# Designing a minibinder for an XRE family transcriptional regulator

The target is an XRE family transcriptional regulator from Acetobacteraceae.

Target sequence: MTQNITGRPIASMRSILADAVEMAGGQNAWARRTGIPQSVVSETLNERREVSESIVNALGYVTRTVCIPMKGQNHA

Starting binder sequence: SLESEEEKVYTFIFPADAPPELVEQLGVPEESPYGLVVRAEEVMRKYGLKSPEELREFYRRVLRELGVSEEEVEEFLRALAAAQ

Computed backbone of the complex, before any changes:
């Protein structure tokens, strides 16, 4: 999973999505407003689907991924 | 012994209306197996950051100005420190 990352900003995005969905009055309302299919919203909230860039953008956010060099050990 | 066979990547999130000049301080995105990434070591070189601590303080400042929550900033900084 791309979440070989040690931080989890994508997981926080699911929480932000849940709040946005609640404020919109439900998954169908939010999906209709954003143009994102309701099934995609549901699957994202249930962790059956990775958070897509389209959802991140629909929530009003962008992402940046930082690649951190490993200290020079691949194998003990 | 269950560690270190992969590059570590961290994806942070900020408001889409963040100032482009601030976003550019995170580095120039390059294609990678993880999608578009910026490399922390290139940020260090570009901004003359000479120690892991200076890099962490740089990111703390920039991420806070971008609107990343304090909790996410600290999680990222812990991940960065663990990789250094």
């Amino acid at each position: 999973m791309t979440q070989n990352i040690t931080g989890r900003p994508i997981a926080s995005m699911r929480s932000i999505l849940a709040d946005a969905v609640e404020m919109a009055g439900g998954q169908n309302a939010w999906a209709r407003r954003t143009g994102i299919p309701q099934s995609v919203v549901s699957e994202t909230l249930n962790e059956r689907r990775e958070v897509s860039e389209s959802i991140v953008n629909a929530l009003g956010y962008v992402t940046r991924t930082v690649c951190i060099p490993m200290k020079g050990q691949n194998h003990a | 012994s269950l560690e270190s066979e992969e590059e570590k990547v961290y994806t942070f999130i900020f408001p889409a209306d963040a100032p482009p000049e601030l976003v550019e301080q995170l580095g120039v995105p390059e294609e990678s197996p993880y999608g578009l990434v910026v490399r922390a070591e290139e940020v260090m070189r570009k901004y003359g950051l000479k120690s892991p601590e200076e890099l962490r303080e740089f990111y703390r400042r920039v991420l806070r100005e971008l609107g990343v929550s304090e909790e996410e900033v600290e999680e990222f900084l812990r991940a960065l420190a663990a990789a250094q």

All structures and effects on binding described here come from computation rather than experiment.

## The first strand and the Val38 loop

Round 1 combines F12N and E41S. Binder Phe12, in the first strand, pairs its backbone with target Arg64 and rests its ring on Val66, while binder Glu41, in the second helix, has no lasting contact with the target. The pair is predicted to be strongly deleterious, and the starting sequence remains the working design. The variant cannot be placed reliably on the target. Losing the nonpolar ring is the likelier cause, although the changes are not separated.

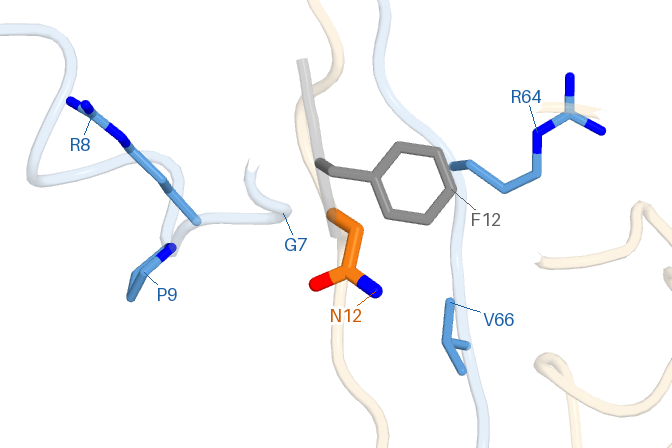
F12N near target Arg64 and Val66, with the old side chain gray, the new one orange and target residues blue. These views use one predicted model apiece and draw its polar contacts as dashes; a bond that most other predictions lack is treated as absent in the text.

Round 2 makes F12Y alone, adding a hydroxyl to the ring that lies against target Val66. Predicted binding is reduced, and again no dependable complex emerges. Aromatic character is apparently not enough here, perhaps because burying a hydroxyl without a hydrogen-bond partner is costly.

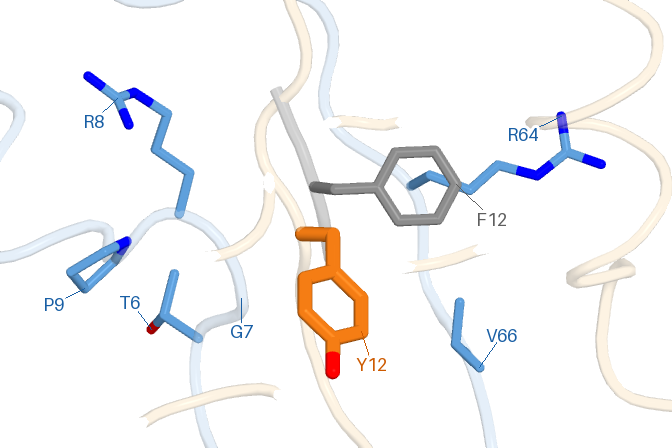
F12Y, shown with target Pro9, Arg64 and Val66.

In round 3, V38H alters a binder loop residue that hydrogen-bonds, backbone to backbone, with target Cys67. The change is predicted to be deleterious and leaves the binding arrangement uncertain. Histidine has the same backbone groups as valine, so its larger, more polar side chain may be what fits poorly.

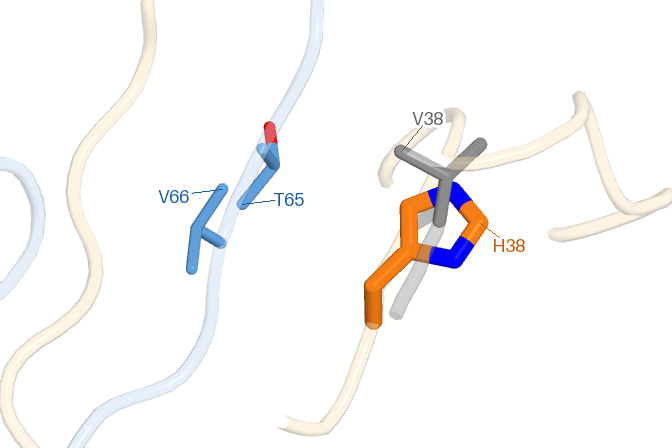
V38H beside target Thr65 and Val66.

Round 4 pairs T11L with V38E. Binder Thr11, in the first strand, touches target Thr63 and hydrogen-bonds to Thr65; binder Val38 pairs with target Cys67. Predicted binding is greatly reduced, with no trustworthy complex to inspect. Leucine removes a hydrogen-bonding hydroxyl and glutamate puts a charge in place of a nonpolar group, so either could contribute.

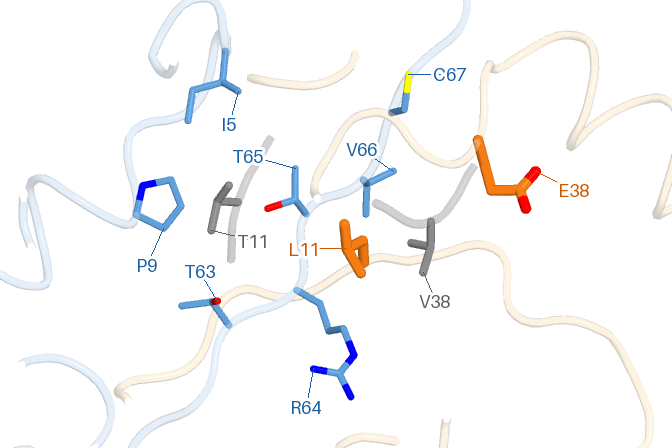
T11L and V38E laid onto the earlier design's pose, near target Thr63, Thr65 and Cys67.

Round 5 makes P15W and A16M where the first strand runs into a loop. Binder Pro15 lies against target Tyr61, and binder Ala16 shares a backbone hydrogen bond with target Gly60. Together the changes are predicted to be strongly deleterious. The binder's placement is unresolved, so crowding by the larger side chains and loss of proline's rigidity are only possible explanations. The working design is still the starting sequence.

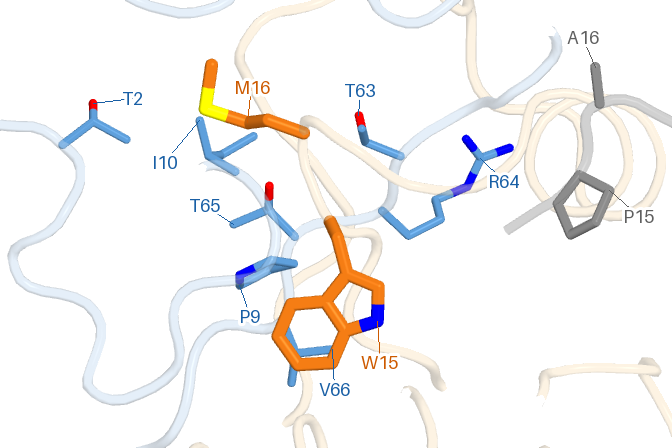
P15W and A16M laid onto the earlier design's pose, with target Pro9, Ile10 and Thr63 through Val66.

## Along the target strand, from Val62 to Pro69

Round 6 introduces E7Y at the beginning of the first strand, where binder Glu7 touches target Cys67. Predicted binding is improved, and E7Y enters the working design. Tyr7 keeps that contact and reaches target Ile68 and Pro69, while binder Pro33 also settles against target Cys67. A broad ring probably covers this nonpolar patch better than a charged glutamate does.

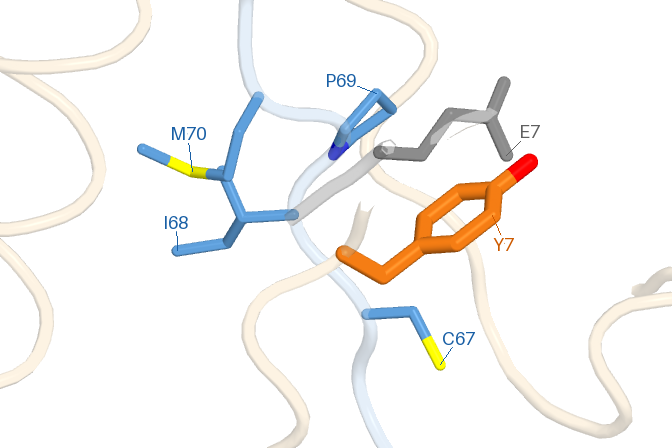
E7Y with target Cys67, Ile68 and Pro69, the old binder laid onto the new pose.

Round 7 tests T11F. In the working design, binder Thr11 sits against target Thr63. The change is predicted to be deleterious. Phe11 meets target Thr65 instead, binder Lys8 and Ala83 lose their packing against target Met70, and binder Pro33 leaves target Cys67. A small polar residue may suit these target threonines better than a bulky nonpolar one, which would also fit round 4.

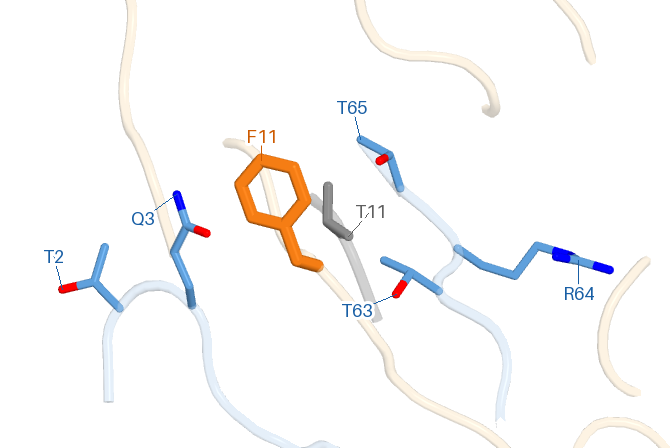
T11F opposite target Thr63, Arg64 and Thr65.

Round 8 combines L36V and G67Q. Binder Leu36, in the third strand, contacts target Arg64 and makes backbone hydrogen bonds with Thr65 and Cys67. Binder Gly67, in a loop, only grazes target Thr6. Predicted binding is reduced. Val36 preserves the backbone bonds, but neither it nor binder Val23 now reaches target Arg64, and binder Gln67 finds no steady partner. Thinner packing around the arginine could be responsible, as could the loss of glycine's backbone freedom.

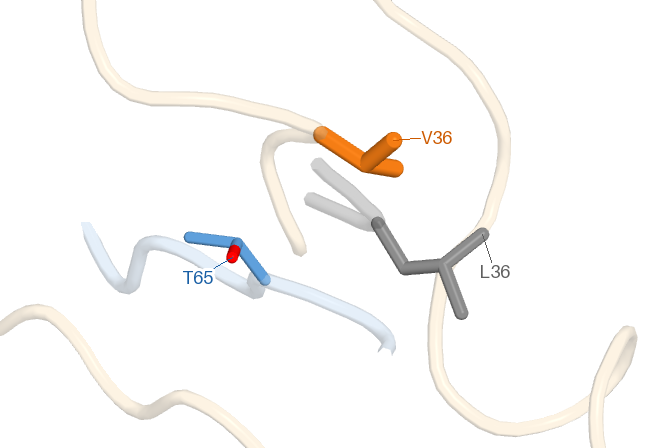
L36V near target Thr65, the old binder laid onto the new pose.

In round 9 the changes are Y7S and A83R. Binder Tyr7 covers target Cys67, Ile68 and Pro69, and binder Ala83, in the fourth helix, touches target Met70. This combination is predicted to be deleterious. Ser7 retains only the packing with target Pro69 and hydrogen-bonds to the Met70 backbone; Arg83 meets target Ile68 and bonds to the Pro69 backbone. The new hydrogen bonds may fail to repay the lost ring, though the arginine could carry its own cost.

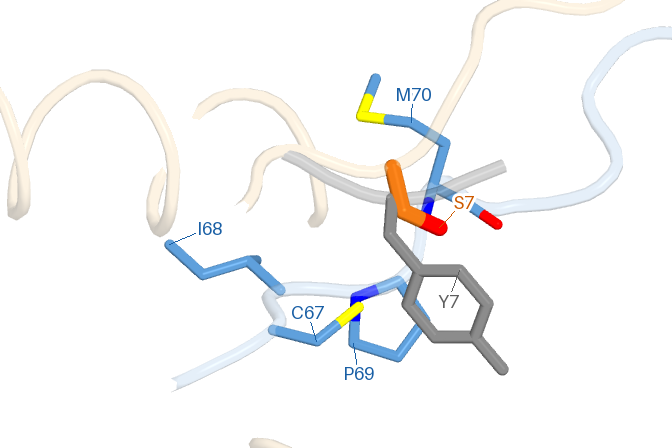
Y7S with target Cys67 through Met70, the old binder laid onto the new pose.

Round 10 makes F14L and L36P. Binder Phe14, in the first strand, pairs with the backbone of target Val62, binder Leu36 pairs with target Thr65 and Cys67, and both side chains touch target Arg64. Predicted binding is reduced. The binder shifts, with Leu14 keeping only its backbone bond and Pro36 just brushing target Thr65. Proline has no amide hydrogen and fits strand pairing poorly, making it a likely contributor, but its effect is not isolated.

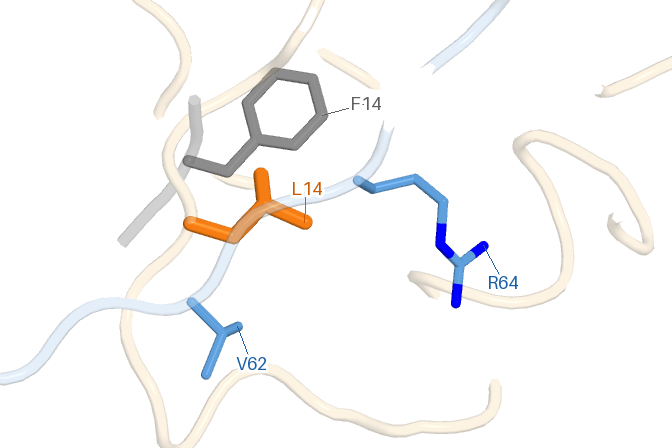
F14L beside target Val62 and Arg64.

Round 11 joins Y10F with F14I, both in the first strand. Binder Tyr10 pairs with target Val66 and lies against Ile68; binder Phe14 pairs with target Val62 and lies against Arg64. The pair is predicted to be strongly beneficial, and both changes join E7Y in the working design.

Phe10 keeps the tyrosine's contacts, while Ile14 adds packing against target Val62. Binder Pro15 moves from target Tyr61 to Ile10, and binder Gly67 gains a backbone bond with that same isoleucine, although binder Tyr7 loses target Ile68. Removing a hydroxyl may suit the nonpolar surroundings, and β-branched isoleucine generally favors strands. The credit cannot be divided between the changes.

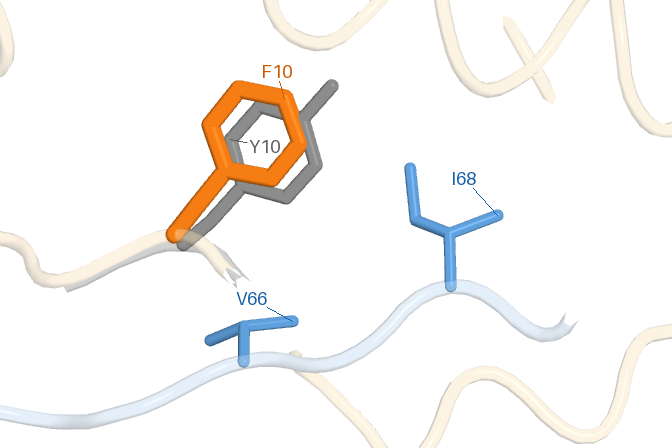
Y10F beside target Val66 and Ile68.

## Contacts with the target's loops

Round 12 tests E6A, at a binder loop position whose backbone hydrogen-bonds with that of target Met70. The change is predicted to be neutral, and the working design keeps Glu6. Ala6 makes the same bond, suggesting that the side chain matters little here.

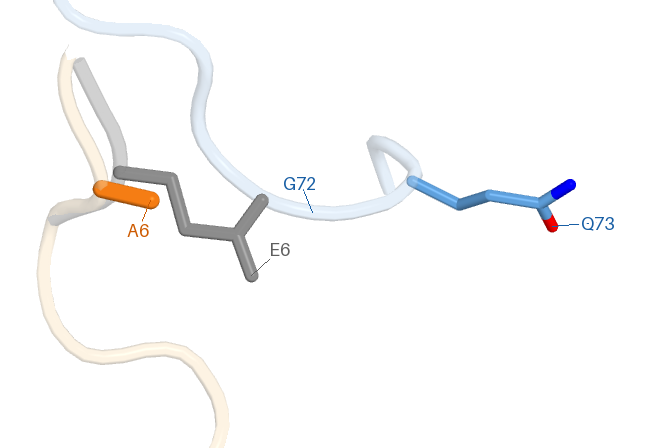
E6A near target Gly72 and Gln73.

Round 13 makes L66I in the third helix, where binder Leu66 lightly contacts target Asn4 and Ile10. Predicted binding is reduced. Ile66 has no persistent target contact, and binder Pro15 and Gly67 both lose their hold on target Ile10. Branching close to the backbone is less comfortable in a helix and may displace the adjoining loop.

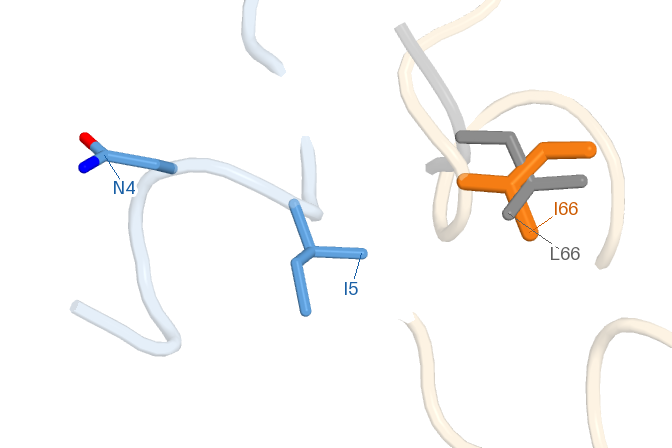
L66I near target Asn4 and Ile5.

Round 14 reverses a charge with K8E. Binder Lys8, in the first strand, pairs with the backbone of target Ile68 and lies along Met70. The change is predicted to be deleterious. Glu8 keeps both interactions, so the local contacts do not explain the result. Farther away, binder Ile14 loses its packing with target Val62, and binder Pro15 leaves target Ile10. Repulsion among the binder's nearby glutamates is one possible cause.

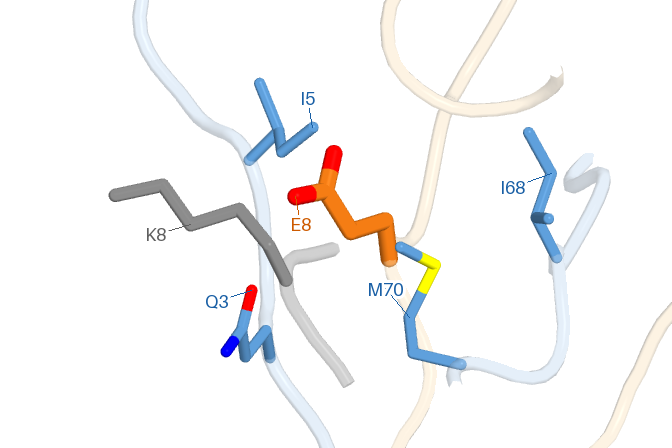
K8E, shown with target Ile68 and Met70.

## Nonpolar side chains of the first strand

Round 15 combines Y7L and I14L. Binder Tyr7 now rests on target Cys67 and Pro69, and binder Ile14 on target Val62 and Arg64. With the two leucines, predicted binding is reduced. Leu7 keeps the same partners, but Leu14 no longer packs against target Val62, and binder Ile13 and Pro15 lose target Val56 and Ile10, respectively. Side-chain shape may matter at position 14, although a smaller surface at position 7 could also contribute.

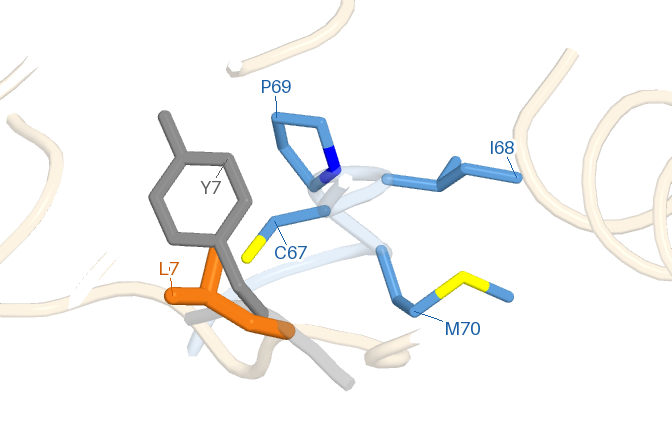
Y7L with target Cys67, Ile68 and Pro69.

Round 16 makes F12L and A83I. Binder Phe12 pairs with target Arg64 and covers Val66, while binder Ala83 touches target Met70. The changes are predicted to be deleterious. Leu12 retains its partners and Ile83 adds target Ile68, but binder Leu80 loses that residue, binder Val23 loses target Arg64, and binder Pro15 loses target Ile10. Leucine may fill the ring's space incompletely, or isoleucine may nudge the fourth helix aside.

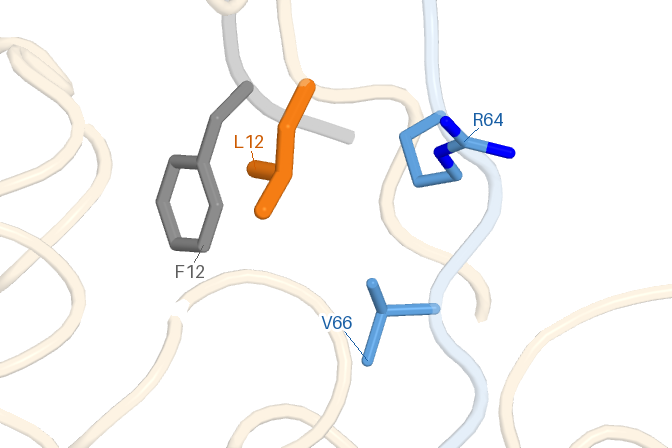
F12L beside target Arg64 and Val66.

## The whole interface

The best design of the series carries E7Y, Y10F and F14I, and its predicted binding is greatly improved over the start, with a confidently modelled interface.

Final binder sequence: SLESEEYKVFTFIIPADAPPELVEQLGVPEESPYGLVVRAEEVMRKYGLKSPEELREFYRRVLRELGVSEEEVEEFLRALAAAQ

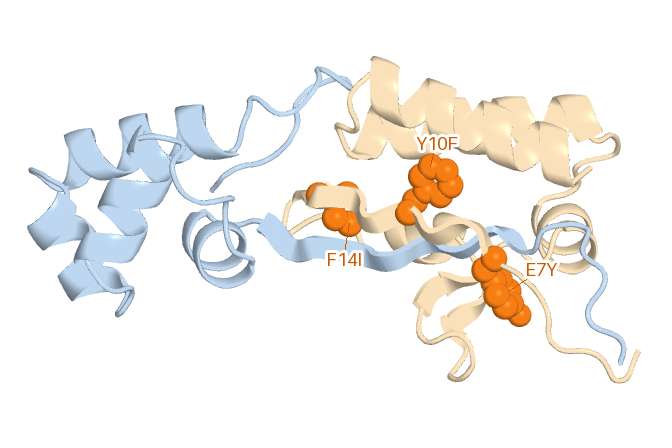
The final complex, with the target pale blue, the binder pale orange and the side chains changed by E7Y, Y10F and F14I as orange spheres.

The predictions favor a binder that pairs along the target's strand. Binder positions 8, 10, 12, 14 and 16 make backbone hydrogen bonds with target Ile68, Val66, Arg64, Val62 and Gly60, respectively. Binder Leu36 and Val38 engage the strand's other edge, at target Thr65 and Cys67.

On this framework, the favored side chains are largely nonpolar and particular in shape: Tyr7 over target Cys67 and Pro69, Phe10 against target Ile68, Phe12 against target Val66, and Ile14 against target Val62 and Arg64. Phe10 and Ile14 are supported as a pair. The predictions also favor keeping the binder's small polar Thr11, positively charged Lys8, compact Val38 and helical Leu66, whereas position 6 accepts alanine.

The changes to avoid, by these predictions, are polar groups at binder positions 12 and 38, bulk at 11, a negative charge at 8 and β-branching at 66. Evidence from paired changes also argues, less directly, against serine or leucine at 7, leucine at 12 or 14, valine or proline at 36, and larger residues at 15, 16, 67 and 83.